# Reading a nanobody interface on ribosomal protein bL17

The surface covered here is a mostly helical face of bL17, a large ribosomal subunit protein from Flavobacteriales incertae sedis. It mixes hydrophobic and aromatic side chains with polar and charged ones, and loops border it. The binder is a 120-residue nanobody. All structures and binding outcomes here come from computed predictions, not from measurements.

Target sequence: MRHKKKINHLGRKVGHRKNLIANMACSLITNKSNSINTTLSKAKELRKFIEPLFTISKNNNTHSHRILFSYLKSKFAIYHLFKNITPKIIERYGGYTRIIKIGSRLGDGAKTAIIELVV

Starting nanobody: EVQLVESGGGLVQPGGSLRLSCTTSTSNLENYATGWYRQAPGKQRELVASIIRAGFTTYADSMKGRFTISRDNARNTVFLEMNNLTTEDTAVYYCNAIDISRNKGAPDYWGQGTQVTVSS

Backbone model:
Amino acid sequence: MRHKKKINHLGRKVGHRKNLIANMACSLITNKSNSINTTLSKAKELRKFIEPLFTISKNNNTHSHRILFSYLKSKFAIYHLFKNITPKIIERYGGYTRIIKIGSRLGDGAKTAIIELVV
Amino acid sequence: EVQLVESGGGLVQPGGSLRLSCTTSTSNLENYATGWYRQAPGKQRELVASIIRAGFTTYADSMKGRFTISRDNARNTVFLEMNNLTTEDTAVYYCNAIDISRNKGAPDYWGQGTQVTVSS
């Protein structure tokens, strides 16, 4: 019996990828190394997402907290962002992260990379 | 300095729809995180929706599924599509823009607001 439809290819991944990227951003903010090992594609997407948020965090006021929470969905990540990340980047003009290409993953050959905070 | 002008507010019946527009004076809207906020009488201003470059969007939980934020970079305009409105959506709606290109501080700008009234 054929019930399946191949409708889940391009457009349907946007919502899932957005949730994944937000979770990765929270992990980058909160882990001890401020570094994530992931695919090159996801690292590039994460950089586009998180660098504007880092710029916004330089304004430590109620408005910035609300907008950052709306994107990150984690009070814990917001606390770490303002306490640990923002002081390190306050004088930097963008370029808060770097991507280090590692090579291809054995299983599926996906290109991998590390994205990390530049201090 | 960026000037923001909201339009499209008005009186609408419950279940109705409105489209708000925020025209900005910037020549490059992609340099801004933009969003819609609202303030009902006696309440604090609250985030409704935000959009940043690369098309990442977020919504307050209470607006999820009813409201859609978008922007037209060529016209330097931000939109809020509001559907299935209720009386609890009655508020002044404000457009906001945060300059994310400057990187040293993130100055923000506010419009004067547009009134939305949902009433039978």
């Amino acid at each position: 019996m054929r019930h399946k439809k191949k409708i889940n290819h391009l457009g349907r991944k946007v919502g899932h990828r957005k949730n994944l990227i937000a979770n990765m951003a929270c992990s980058l903010i909160t882990n001890k190394s401020n570094s994530i090992n992931t695919t090159l594609s996801k690292a590039k997407e994460l950089r586009k997402f998180i660098e504007p948020l880092f710029t916004i965090s330089k304004n430590n006021n109620t408005h910035s907290h609300r907008i950052l929470f709306s994107y990150l969905k984690s009070k814990f990540a917001i606390y770490h962002l303002f306490k640990n990340i923002t002081p390190k980047i306050i004088e930097r003009y963008g370029g808060y992260t770097r991507i280090i290409k590692i090579g291809s993953r054995l299983g599926d050959g996906a290109k991998t990379a590390i994205i990390e905070l530049v201090v | 300095e960026v000037q923001l002008v909201e339009s499209g507010g008005g009186l609408v019946q419950p279940g109705g729809s409105l489209r708000l527009s925020c025209t900005t004076s910037t020549s490059n809207l992609e340099n801004y995180a933009t969003g819609w906020y609202r303030q009902a009488p006696g309440k604090q201003r609250e985030l409704v929706a935000s959009i940043i470059r690369a098309g990442f969007t977020t919504y307050a939980d209470s607006m999820k599924g009813r409201f859609t934020i978008s922007r037209d970079n060529a016209r330097n305009t931000v939109f809020l599509e509001m559907n299935n409105l209720t009386t609890e959506d009655t508020a002044v709606y404000y457009c906001n823009a945060i300059d994310i290109s400057r990187n040293k501080g993130a100055p923000d700008y506010w419009g004067q607001g547009t009134q939305v009234t949902v009433s039978s």

Numbering is sequential along each chain, with no antibody scheme applied. At the start, the binder's CDR2 lies against target E45, K48, F49, P52 and Y71, its CDR3 runs over target T55, I56 and N59, and its framework meets target H63 and R66.

Each trial makes swaps in the parent, the best design so far, and is compared with it. Swaps always refer to the binder.

## Trial 1

I100M + K104R, both in CDR3, has a negative predicted effect. The methionine keeps target P52 but trades I56 for T55. The arginine turns a marginal contact into a salt bridge with target E91 and packing on I90. Binder S50 loses target I67, but the contacts give no clear cause for the decline.

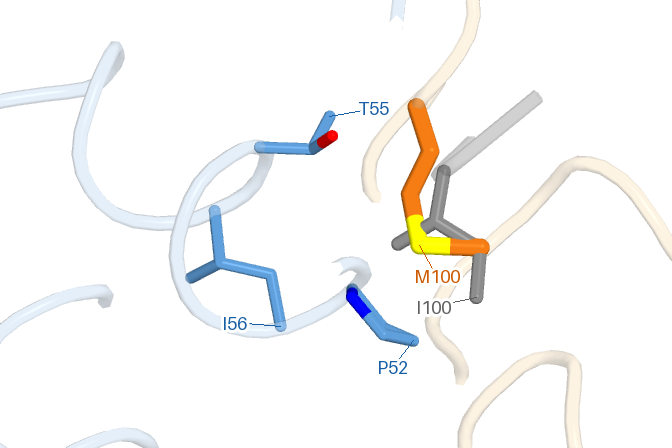
I100M beside target P52, T55 and I56, with the old side chain gray, the new one orange and target residues blue. These views use one predicted model apiece and draw its polar contacts as dashes; the description keeps to bonds found in a majority of the models.

## Trial 2

With A54L + P107I, predicted affinity decreases. In CDR2, leucine packs on target K48 as alanine did, while CDR3 position 107 still only grazes target N59. The extra bulk finds no new partner, and binder N103 loses its backbone hydrogen bond to target K58.

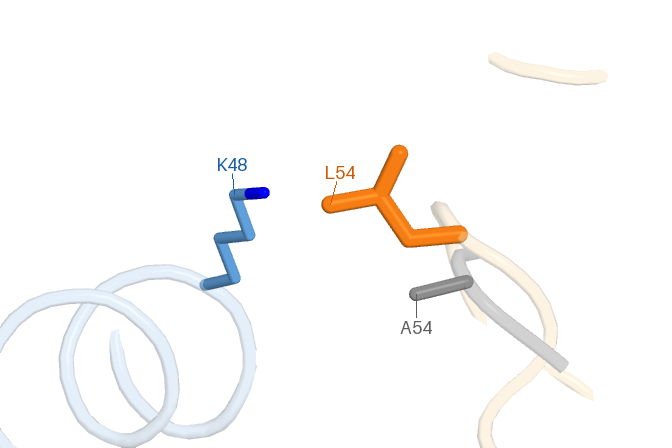
A54L beside target K48.

## Trial 3

The modelled interface deteriorates with A33I + I52L + I100M. In CDR1, I33 reaches target I56, and M100 adds target T55. However, CDR2 positions 52 and 53 both release target P52, and framework R45 loses its backbone hydrogen bond to target R66. These losses may outweigh the new packing.

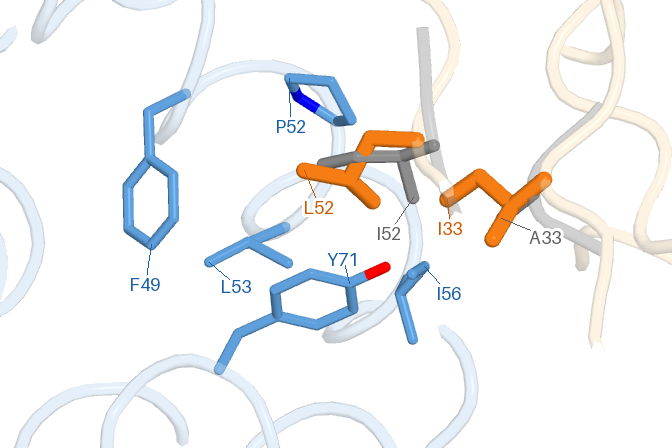
I52L and A33I with target F49, P52, L53, I56 and Y71.

## Trial 4

A33L + N96Y + I98K lowers predicted affinity, and the pose shifts. L33 packs on target I67, and Y96 retains the hydrogen bond to target H63. In CDR3, I98 packed on target I56 and H63, whereas lysine merely brushes N59. A charged side chain probably suits this hydrophobic contact poorly.

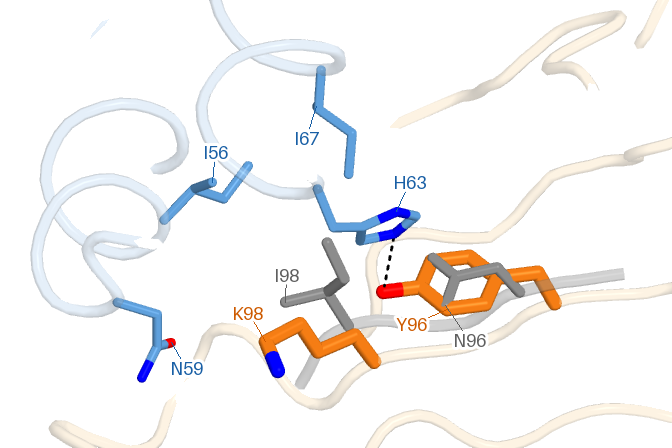
N96Y and I98K with target I56, N59, H63 and I67.

## Trial 5

For I98S + A106Y, the predicted effect is strongly negative. Serine hydrogen-bonds to target H63 but gives up the isoleucine's packing. Tyrosine leaves target T55 to pack on I56 and N59 and hydrogen-bond to S64. As in trial 4, the new contacts may not repay the loss of I98.

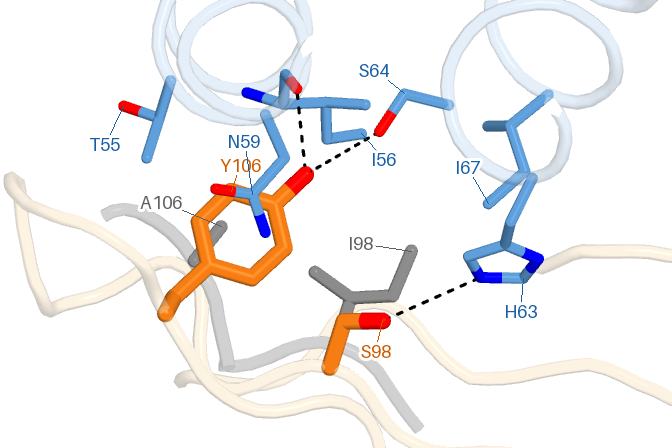
A106Y and I98S with target T55, I56, N59, H63, S64 and I67.

## Trial 6

F56Y + N96I makes the modelled interface deteriorate sharply, leaving no reliable pose. In the parent, F56 of CDR2 packs on target E45, K48 and F49, and N96 of CDR3 hydrogen-bonds to target H63. The added hydroxyl, the lost amide or both could be responsible.

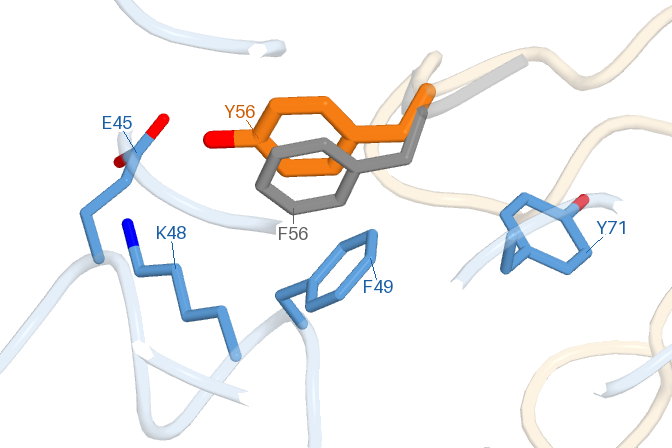
F56Y near target E45, K48, F49 and Y71, with the variant laid onto the earlier design's pose.

## Trial 7

Predicted affinity falls steeply with F56H + Y59T, both in CDR2. Again the binder cannot be placed with confidence. Y59 had only a faint contact with target K73, so suspicion falls on the smaller, more polar ring at 56, though neither swap is tested alone.

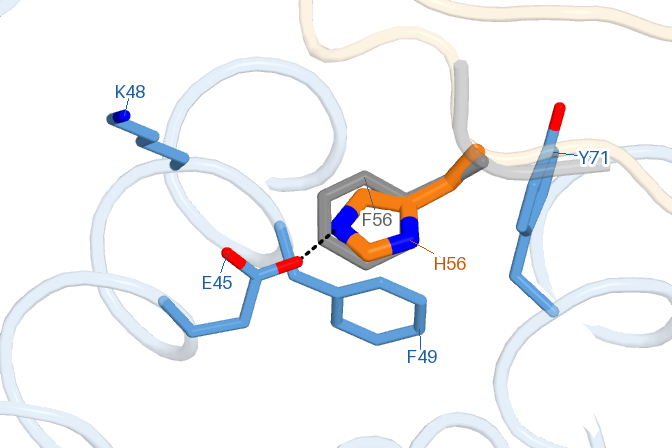
F56H near target E45, K48, F49 and Y71.

## Trial 8

K104R + D108S, both in CDR3, has a positive predicted effect and becomes the parent. Lysine only skimmed target K58 and E91, while arginine forms a salt bridge with E91. Position 108 stays at the fringe of target H63. The bridge may help, but it also appeared in trial 1, so it guarantees nothing.

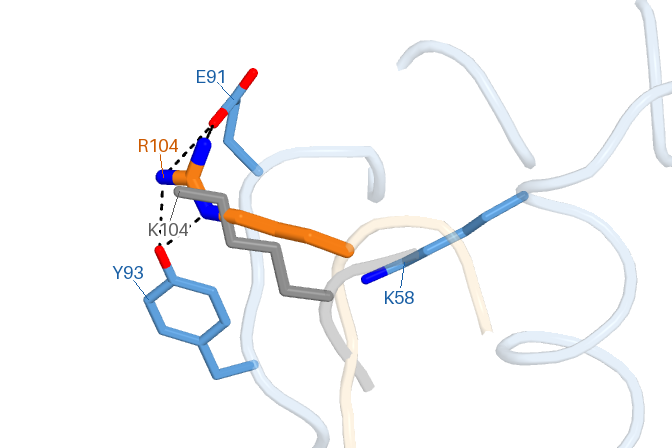
K104R with target K58, E91 and Y93.

## Trial 9

With R53Y + N96Q, the modelled interface deteriorates. Tyrosine keeps target P52 and adds K48. Glutamine, one methylene longer than asparagine, loses the hydrogen bond to target H63 and barely reaches I67. The reach of the amide may therefore matter.

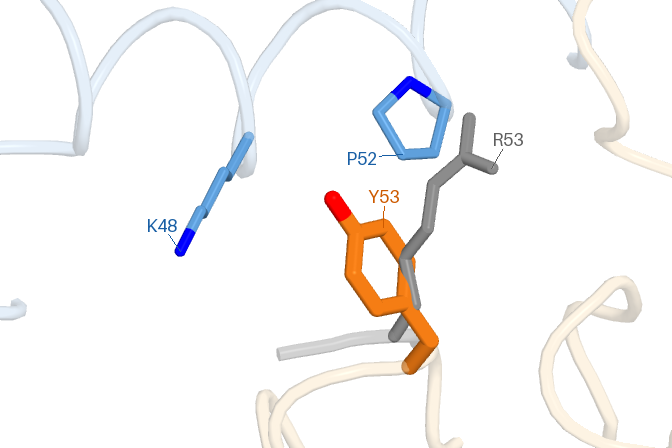
R53Y beside target K48 and P52.

## Trial 10

A33I + I52L + A106P increases predicted affinity, and all three swaps carry forward. I33 packs on target P52 and I56, which alanine hardly reached. L52 keeps target Y71 and moves from P52 to F49 and L53, while proline preserves the contacts of A106. Fuller hydrophobic packing is a plausible cause. The first two swaps also appeared in trial 3, so context matters.

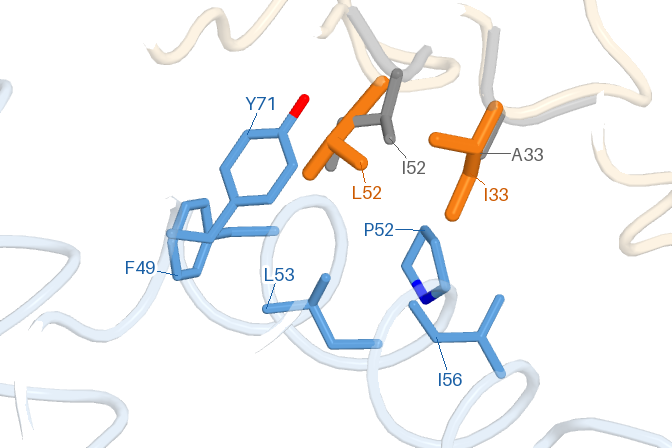
I52L and A33I with target F49, P52, L53, I56 and Y71.

## Trial 11

The predicted effect of I51L + R102K + R104S is strongly negative. Position 51 in CDR2 keeps its backbone hydrogen bond to target Y71, and 102 in CDR3 stays marginal. Serine loses the light touch R104 now has on target Y93. Hydrogen bonds from binder R45 to target R66 and binder T58 to target S70 disappear, but the local changes hardly explain so large a drop.

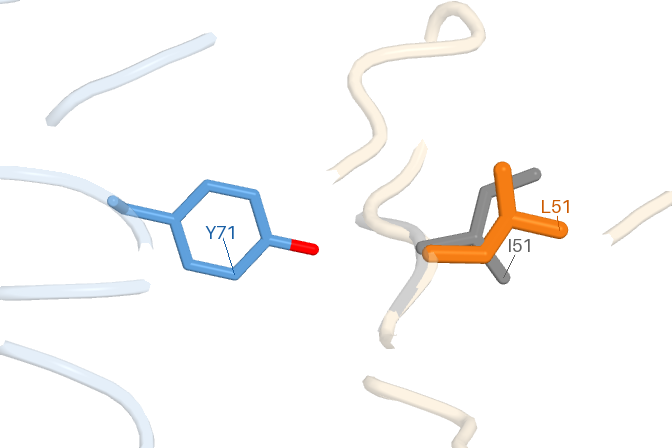
I51L beside target Y71.

## Trial 12

The modelled interface improves with R53G + I100M + P106L, giving a new parent. Position 53 has no lasting contact before or after. M100 adds target I56 to P52 and T55, and L106 extends from target T55 to I56 and N59. Binder G105 now supplies the backbone hydrogen bond to N59. Longer hydrophobic side chains seem to cover this patch better, although I100M did not bring a gain in its earlier combinations.

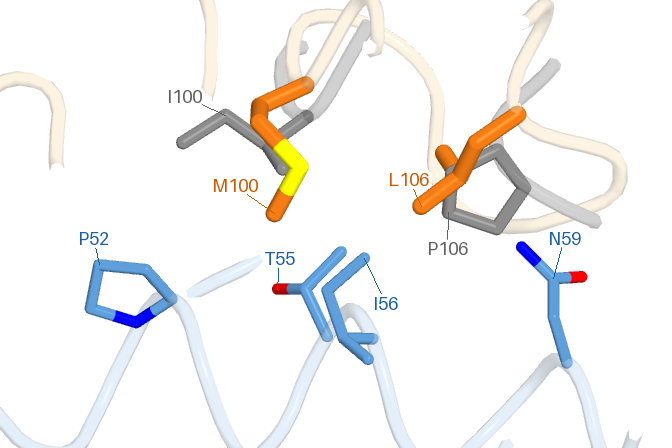
I100M and P106L with target P52, T55, I56 and N59.

## Trial 13

F56V + R102K sharply decreases predicted affinity. Valine retains target F49 but loses E45 and K48, and binder L52 also slips off F49. Position 102 is peripheral either way. Hydrophobicity alone is apparently insufficient at 56, where a ring can span the neighbouring charged side chains.

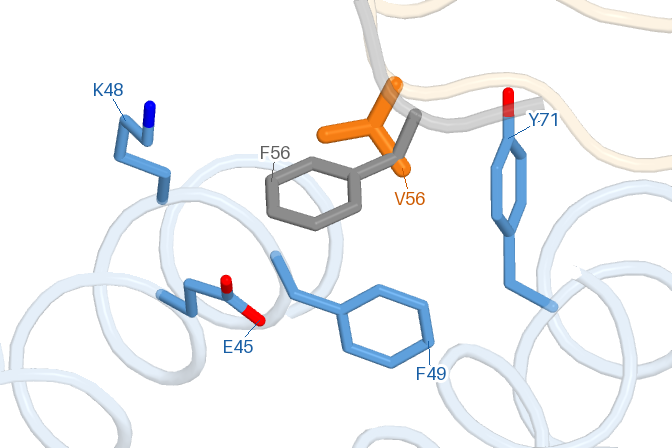
F56V with target E45, K48, F49 and Y71.

## Trial 14

I33A + M100I restores two starting residues, with a negative predicted effect. Position 33 has little contact in either model, but the shorter side chain at 100 loses target T55. Binder I98 also loses target I56, and binder L52 loses F49. The result supports I33 and M100 as a pair in this parent.

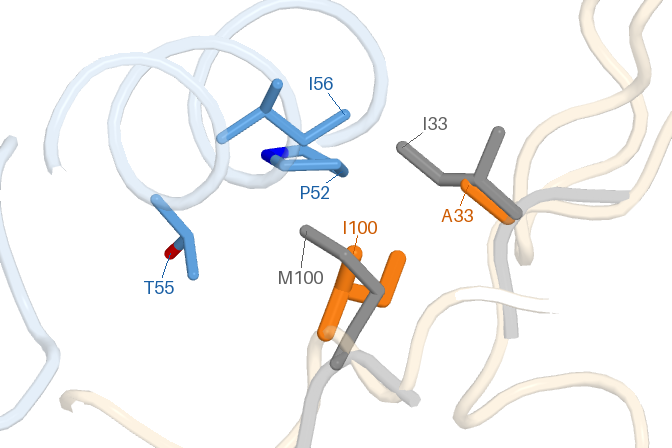
M100I and I33A with target P52, T55 and I56.

## Trial 15

With N96I + R104Y, the modelled interface deteriorates markedly. R104 packed on target I90, which tyrosine only grazes, and binder N103 loses its hydrogen bond to the I90 backbone. Position 96 barely meets target H63 in either model, so any cost there is not evident from its contacts.

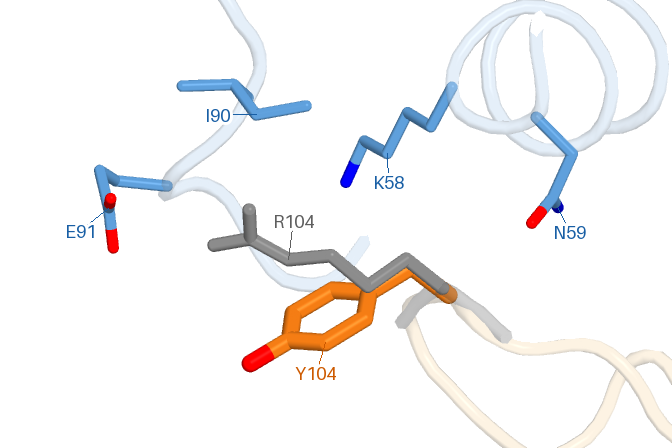
R104Y with target K58, N59, I90 and E91.

## Trial 16

F56R + T57W, in CDR2, brings a large decrease in predicted affinity. Arginine puts a positive charge near target K48, a likely repulsion. Tryptophan takes over the packing on target E45, K48 and F49 but forfeits threonine's hydrogen bonds to K18. Binder S50 and I51 also lose contacts with target Y71, suggesting that relocating the ring disturbs the strand.

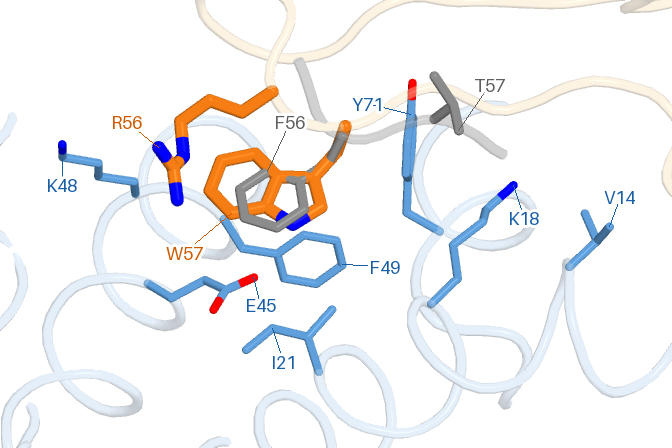
T57W and F56R with target K18, E45, K48, F49 and Y71.

## Trial 17

Predicted affinity increases with G105Y + P107G, and this CDR3 pair enters the parent. Glycine at 105 offered a backbone hydrogen bond to target N59, whereas tyrosine packs on both I56 and N59. Position 107 remains out of contact, though glycine may let the loop adjust. Binder N103 and R104 now pack on target G94 and Y93, respectively.

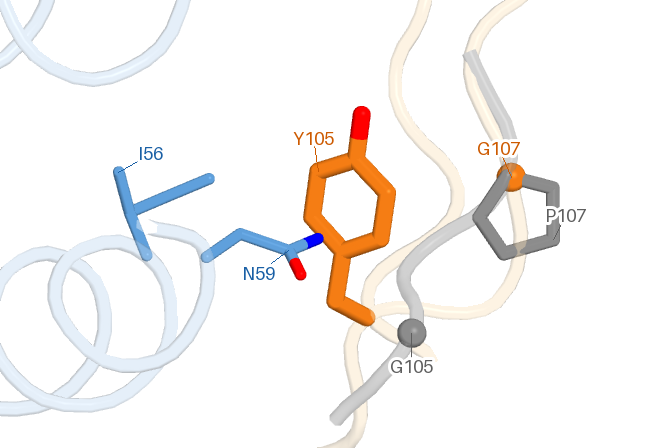
G105Y and P107G near target I56 and N59, with the old binder laid onto the new pose.

## Trial 18

N96R + Y105F has a strongly negative predicted effect. Phenylalanine preserves the packing on target I56 and N59, but arginine loses the hydrogen bond to target H63. Framework Y37 and R45 also lose their bonds to target H63 and R66. This points toward position 96, without clearing the loss of the tyrosine hydroxyl.

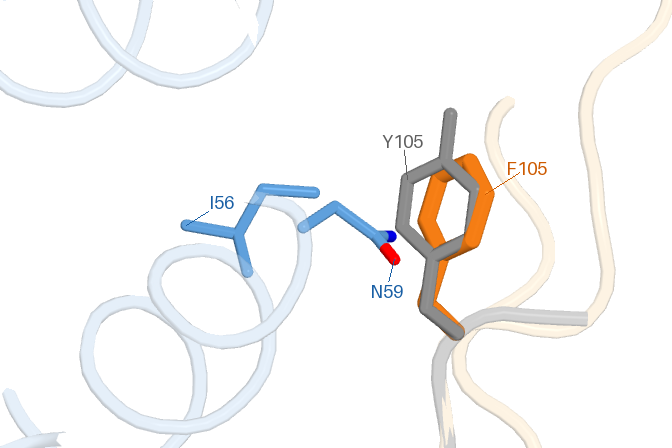
Y105F beside target I56 and N59.

## Trial 19

The modelled interface deteriorates with F56W + T58D + S108D. Tryptophan leaves target K48 and reaches K18 and I21. D58 forms salt bridges with target K18 and K73, and D108 hydrogen-bonds to target H63. Yet binder I51 and L52 lose their backbone bonds to target Y71, and L52 leaves F49. The attractive new contacts may come at the expense of CDR2's fit.

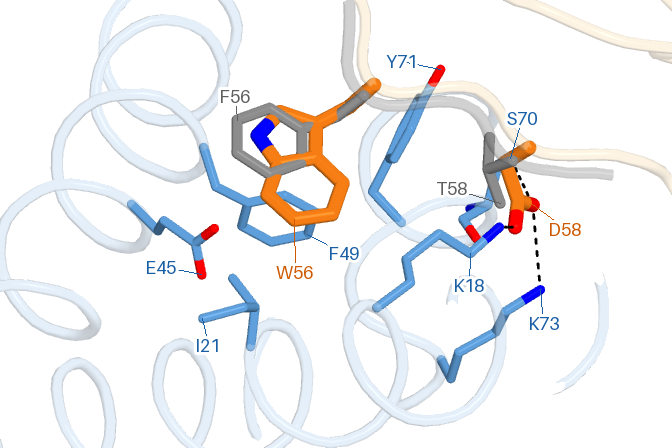
F56W and T58D with target K18, I21, E45, F49, S70, Y71 and K73.

## What this target wants

The best design comes from trial 17. It carries A33I + I52L + R53G + I100M + K104R + G105Y + A106L + P107G + D108S. Its modelled interface is confident and far better than the starting one.

Final nanobody: EVQLVESGGGLVQPGGSLRLSCTTSTSNLENYITGWYRQAPGKQRELVASILGAGFTTYADSMKGRFTISRDNARNTVFLEMNNLTTEDTAVYYCNAIDMSRNRYLGSYWGQGTQVTVSS

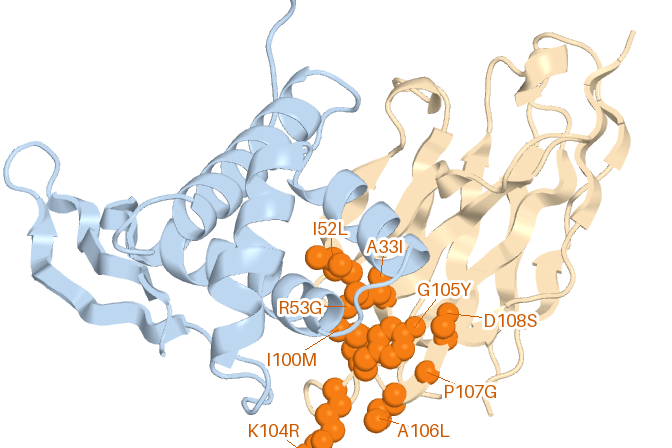
The whole final complex, with the target pale blue, the binder pale orange and side chains that differ from the start as orange spheres.

In CDR2, the predictions favor phenylalanine at 56, spanning target E45, K48 and F49, with leucine at 52 against target F49 and Y71. Binder positions 50 to 52 hydrogen-bond to Y71 through their backbones, and T58 holds target S70.

Around target P52, T55 and I56, they favor hydrophobic cover from binder I33, I98 and M100, with Y105 extending it to target N59. At target H63, they favor the short amide of binder N96 alongside framework Y37. Arginine is the preferred residue at binder 104, although its partner on the target varies between models.

The predictions argue against replacing binder F56 or N96, since every design that does so fares worse, and against polar or charged residues at 98. Because swaps always come in combination, these preferences remain inferences. Overall, the models favor extending hydrophobic packing while preserving the hydrogen bonds at target Y71 and H63.